# Nanobody variants against the copper chaperone PCu(A)C

Target, the bacterial copper chaperone PCu(A)C: MATTSDQIQFIGPYAGQKNPGANSSAAFALVTNGGDEAINIIGWSSPTVPMVMPMYFGLDQNEVWSMIDVPSRIVNVSPGVPTLFAPGYLHIMLMNLQSELPESFDLVFTIKTESGTTFDKTVTFETVEWNHLIRQSVPSKPVL

Starting nanobody, numbered sequentially: EVQLVESGGGLVQAGGSLRLSCVASGIRIEFLQLAWYRQPPGNERDWVATIEGDNTGYADSVKGRFTVSRDNAKNTLYLQMNSLEPEDTATYYCWDGFIQIWGQGTLVTVSS

Every structure and effect described here comes from computational prediction, and none has been measured.

## R28I

In the binder's CDR1, R28 forms a salt bridge with target D60, lies against target V64 and S66, and shares a backbone hydrogen bond with target W65. Bearing the R28I substitution, the binder is predicted to bind with about the same strength.

Isoleucine keeps all these contacts except the salt bridge, which suggests that the charge pair contributes little. The starting design remains the parent.

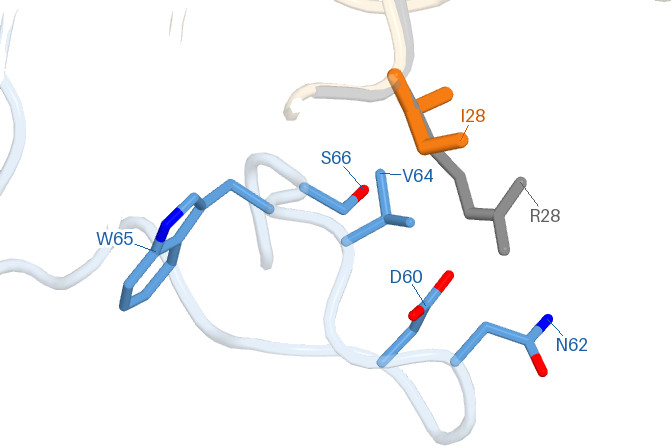
R28I beside target D60, V64, W65 and S66, with the old side chain gray, the new one orange and target residues blue. Dashes in these pictures mark polar contacts in a single prediction; the text counts only contacts that most of the models share.

## R28I+W95I

This variant combines R28I with a substitution at CDR3 residue W95, whose ring rests against target N19 and W130. The pair is classified as neutral for predicted affinity.

I95 still reaches target W130 but loses N19, so a smaller hydrophobic side chain appears adequate here. Neither substitution is kept.

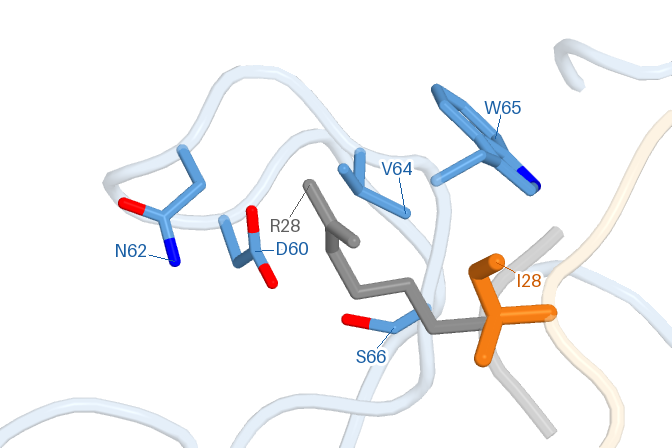
R28I in the double variant, with target D60, V64, W65 and S66.

## G97Q

G97 in the binder's CDR3 has no steady contact with the target. In the prediction, G97Q seems to help binding.

Glutamine sits against target S25 and hydrogen-bonds to it, while binder Q33 gains a bond to the backbone of target N19. A side chain here may fill empty space or restrain a loop that glycine leaves flexible. This variant becomes the parent.

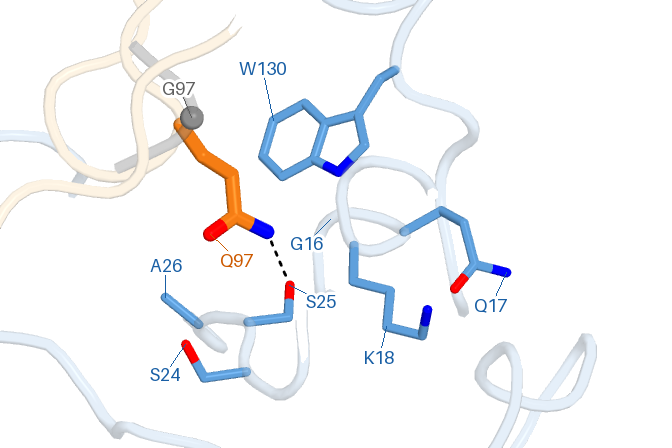
G97Q with target G16, Q17, S24, S25 and W130.

## I99L

Binder I99, in CDR3, touches target F57 and G88. In our computational screen, I99L is predicted to leave binding essentially unchanged.

Leucine keeps the contact with target F57 but not G88, suggesting that the exact branching of this side chain matters little. The parent stays.

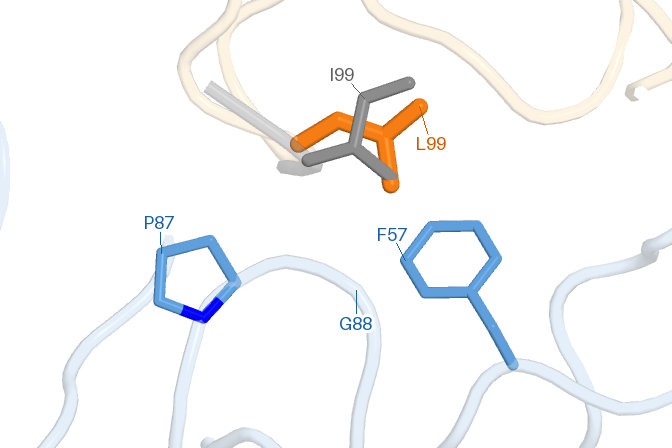
I99L with target F57, P87 and G88.

## A35S

Binder A35, at the end of CDR1, rests against target N19. The A35S variant is much like the parent in predicted binding.

Serine only grazes N19, and binder Q33 and T50 lose their bonds to the target backbone at N19 and P20. The hydroxyl seems to offer nothing new, and the contacts do not explain why these losses are tolerated. A35 is retained.

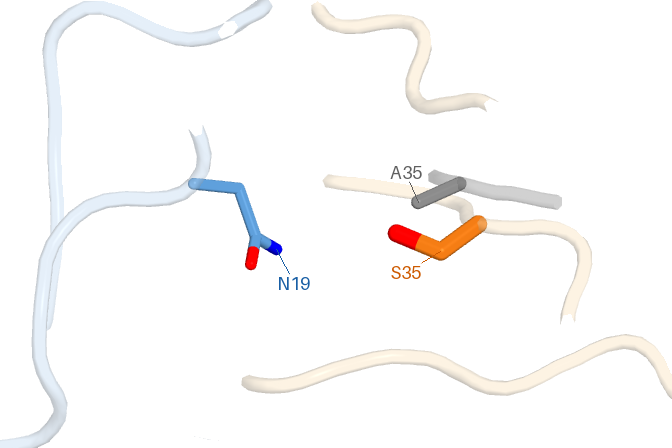
A35S beside target N19.

## G57N+I99L

Binder G57, in CDR2, only brushes target G21, while binder I99 contacts target F57 and G88. Bearing G57N+I99L, the binder is expected to hold the target about as strongly as the parent does.

N57 meets target G21 and hydrogen-bonds to its backbone, and the backbone of L99 bonds to target R135. Losses elsewhere, including binder L32's contact with target F57, may offset these gains. Neither substitution is carried forward.

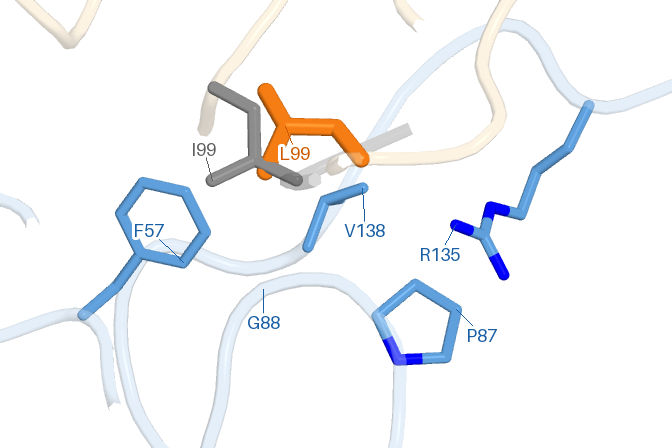
I99L in the double variant, with target F57, G88 and R135.

## G26L+T50N

Binder G26 shares a backbone hydrogen bond with target W65. T50, in CDR2, touches target N19 and hydrogen-bonds to the backbone of target P20. The computed classification for G26L+T50N is affinity-neutral.

L26 preserves the backbone bond. N50 stays against target N19, reaches G21 and bonds to that residue's backbone instead. One small polar side chain can apparently stand in for another at this target loop. The parent is unchanged.

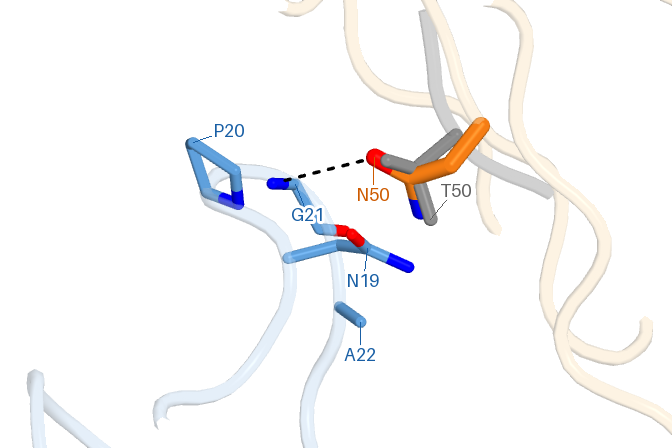
T50N with target N19, P20, G21 and A22.

## Q97V

The glutamine introduced at binder position 97 touches and hydrogen-bonds to target S25. As modelled, Q97V seems binding-neutral.

Valine gives up S25 and leans on target W130. The earlier gain therefore probably reflects having a side chain in place of glycine more than any particular hydrogen bond. Q97 stays in the parent.

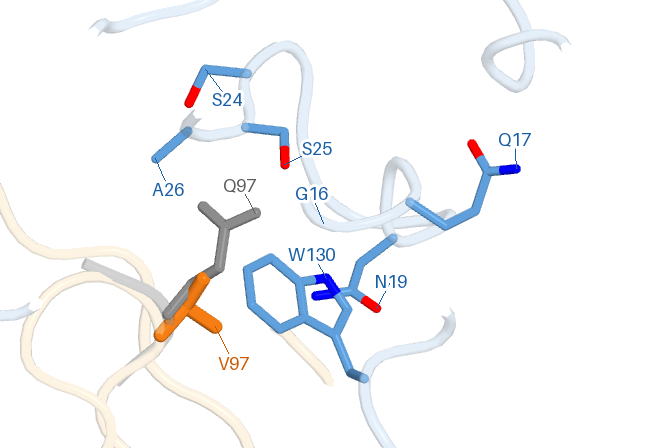
Q97V with target N19, S24, S25 and W130.

## F98Y

F98 in CDR3 nestles among target S25, A26, F57, M67 and M93, and its backbone bonds to that of target G88. F98Y is predicted to leave binding about where it was.

Tyrosine reproduces these contacts without adding a hydrogen bond. The aromatic ring common to both is likely what suits this largely hydrophobic patch. F98 is retained.

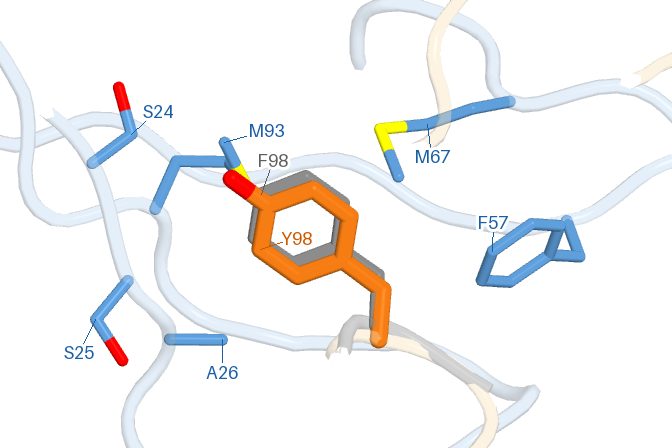
F98Y among target S25, A26, F57, M67 and M93.

## G57S

Binder G57 makes only glancing contact with target G21. The G57S variant shows no clear difference from the parent in predicted binding.

Serine merely skims target P20 and G21. Together with the asparagine variant, this suggests a permissive position at the rim of the interface. The parent keeps glycine.

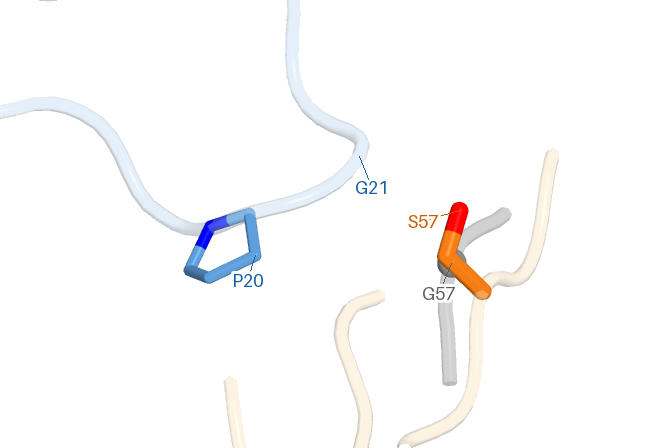
G57S near target P20 and G21.

## Q33S+I99R

Q33 in CDR1 hydrogen-bonds to the side chains and backbones of target N19 and S24, and lies against target N19 and A22. Binder I99 touches target F57 and G88. Bearing Q33S+I99R, the binder is predicted to bind more strongly.

S33 keeps only a hydrogen bond to N19, and R99 keeps both of isoleucine's contacts without forming a salt bridge. Binder W95 gains a hydrogen bond to target N19, and binder E52 and F98 now touch target S24. The shorter serine may let its neighbors settle closer, but neither substitution is tested alone, so the credit belongs to the pair. Both join G97Q in the parent.

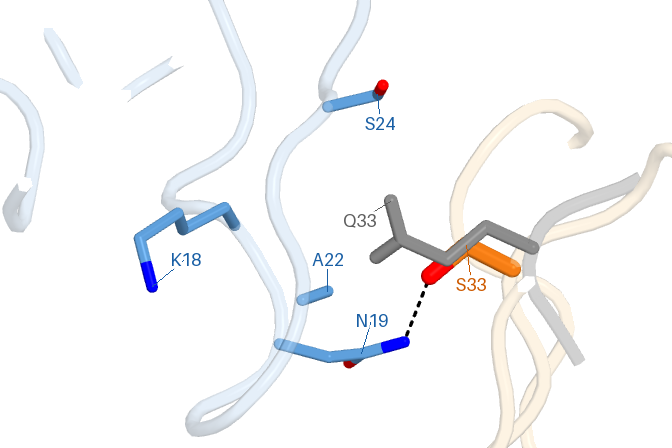
Q33S with target K18, N19, A22 and S24.

## T56I

Binder T56, in CDR2, makes no lasting contact with the target. T56I is classified as affinity-enhancing in the prediction.

Isoleucine makes none either. Elsewhere, the backbone of binder S33 gains a hydrogen bond to target N19, and binder Q97 fits more closely against target N19 and S25. The effect may be indirect, since contacts at position 56 cannot explain it. T56I is carried forward.

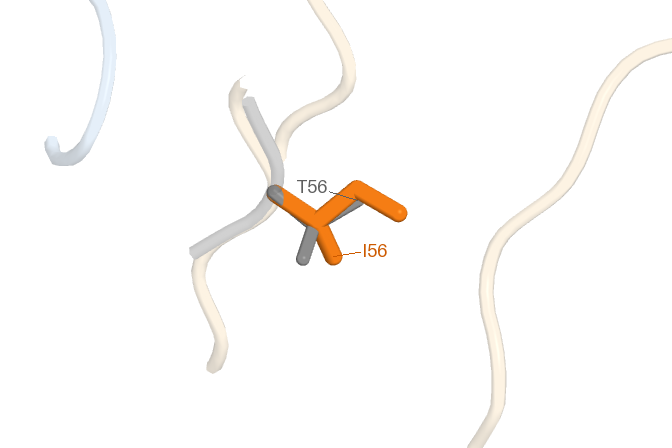
T56I, with no target residue near enough to be drawn.

## T50V+W95A

Binder T50 touches target N19 and bonds to the backbone of P20, while binder W95 bonds to target N19 and rests against W130. In our screen, T50V+W95A is predicted to weaken binding greatly.

Valine still touches N19 but has no hydroxyl for the backbone bond, and alanine has no steady target contact. The binder shifts on the target, and its S33 loses both bonds to N19. Lost polarity at 50, lost bulk at 95 or both could be responsible. The parent stays.

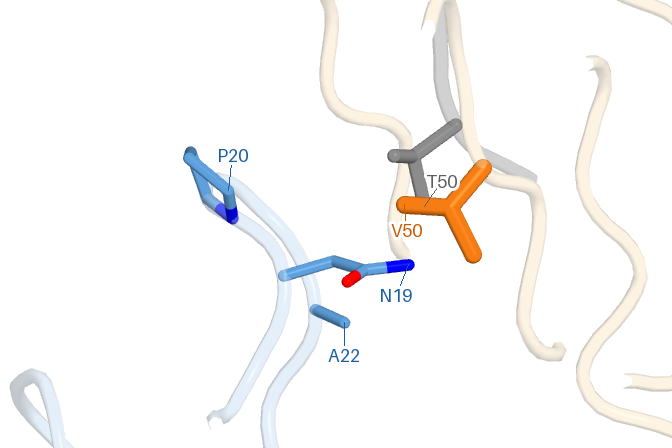
T50V with target N19, P20 and A22.

## S33N

Binder S33 hydrogen-bonds to target N19 through both its side chain and its backbone. The S33N variant is predicted to be a much weaker binder than the parent.

Asparagine makes neither bond and only brushes target N19, A22 and S24. Binder Y37 picks up a bond to N19, apparently without compensating. Since glutamine and serine both bond to N19 from here, the likely problem is the reach and geometry of asparagine's amide. S33 is retained.

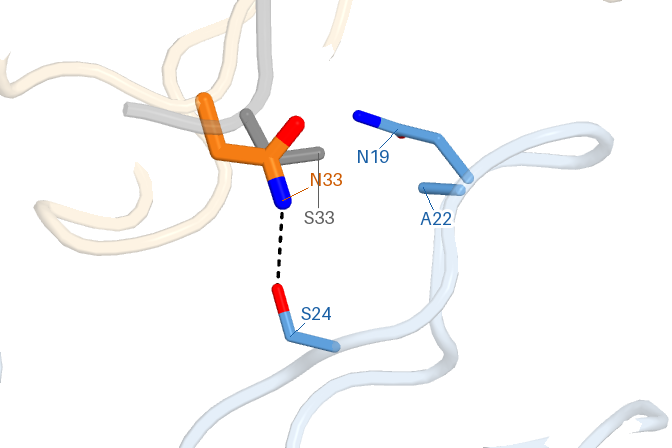
S33N with target N19, A22 and S24.

## S33G

This substitution removes the side chain through which binder S33 bonds to target N19. In the model, S33G seems to hurt binding badly.

Glycine keeps the bond from its backbone, but the hydroxyl bond is gone, and binder E52 loses its bond to the backbone of target S24. Both replacements of serine thus point to the value of a side-chain hydrogen bond to N19. The parent is unchanged.

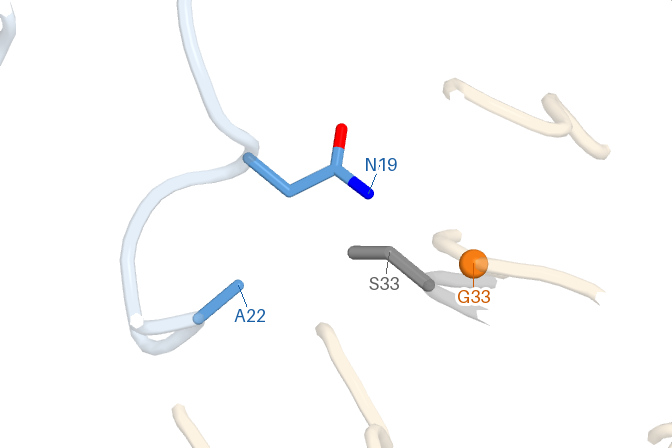
S33G with target N19 and A22.

## T50F

Binder T50 lies against target N19, with its hydroxyl bonded to the backbone of target P20. Bearing T50F, the binder is predicted to bind far less strongly.

The ring spreads across target N19, P20, G21 and A22 but cannot replace the hydrogen bond. Binder S33 loses its backbone bond to N19, and binder Q97 trades bonds to target G16 and Q17 for others to N19 and S24. A bulky nonpolar group probably disturbs the polar network around this loop, even while touching more of it. T50 stays.

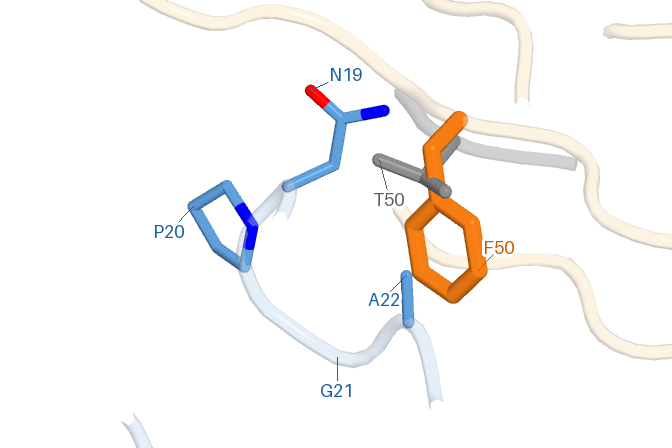
T50F with target N19, P20, G21 and A22.

## I101D

I101 in CDR3 lies along target R135, Q136, S137 and V138. The predicted classification for I101D is affinity-neutral.

Aspartate keeps only a slight contact with R135 and forms no salt bridge, while binder W102 loses its contacts with target L133 and I134. The side-chain contacts of position 101 seem to contribute little. The substitution is not kept.

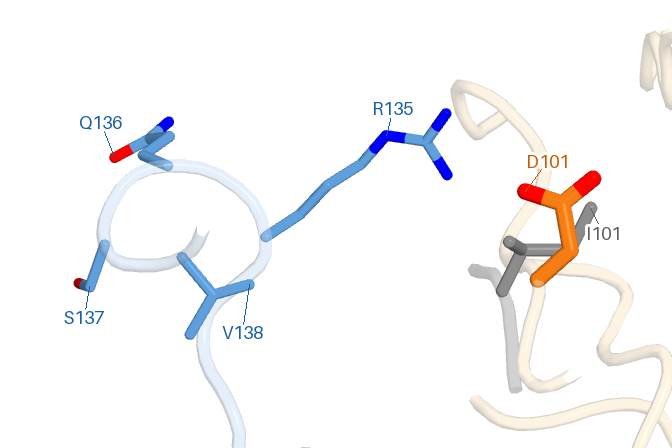
I101D with target R135, Q136, S137 and V138.

## Q33S+T56I+G97Q+I99R

The best design carries these four substitutions. Its predicted binding is far better than that of the starting nanobody, and its interface is modelled with confidence.

Final sequence: EVQLVESGGGLVQAGGSLRLSCVASGIRIEFLSLAWYRQPPGNERDWVATIEGDNIGYADSVKGRFTVSRDNAKNTLYLQMNSLEPEDTATYYCWDQFRQIWGQGTLVTVSS

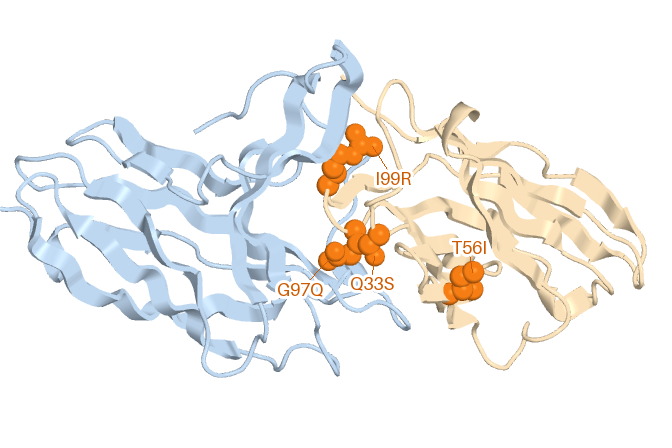
The final complex, with the target pale blue, the binder pale orange and the side chains of Q33S, T56I, G97Q and I99R as orange spheres.

## What the target wants from a binder

The predictions favor a precise polar fit to the target loop from N19 to S24. Binder position 33 does best with serine, whose hydroxyl bonds to target N19. Position 50 suits a small polar residue that can bond to the loop's backbone, such as threonine or asparagine.

In CDR3, they favor a side chain over glycine at 97, with glutamine and valine performing alike. Position 95 appears to want enough hydrophobic bulk to reach target W130, although it is never varied alone. Either phenylalanine or tyrosine at 98 covers target M67 and M93. Arginine at 99 is favored in combination with S33, and isoleucine at 56 is favored despite making no steady contact.

Binder positions 26, 28, 35, 57 and 101 tolerate the substitutions tried, with no predicted gain. The changes to avoid are asparagine or glycine at 33, phenylalanine at 50, and T50V together with W95A, all of which break hydrogen bonds to the target's N19 loop.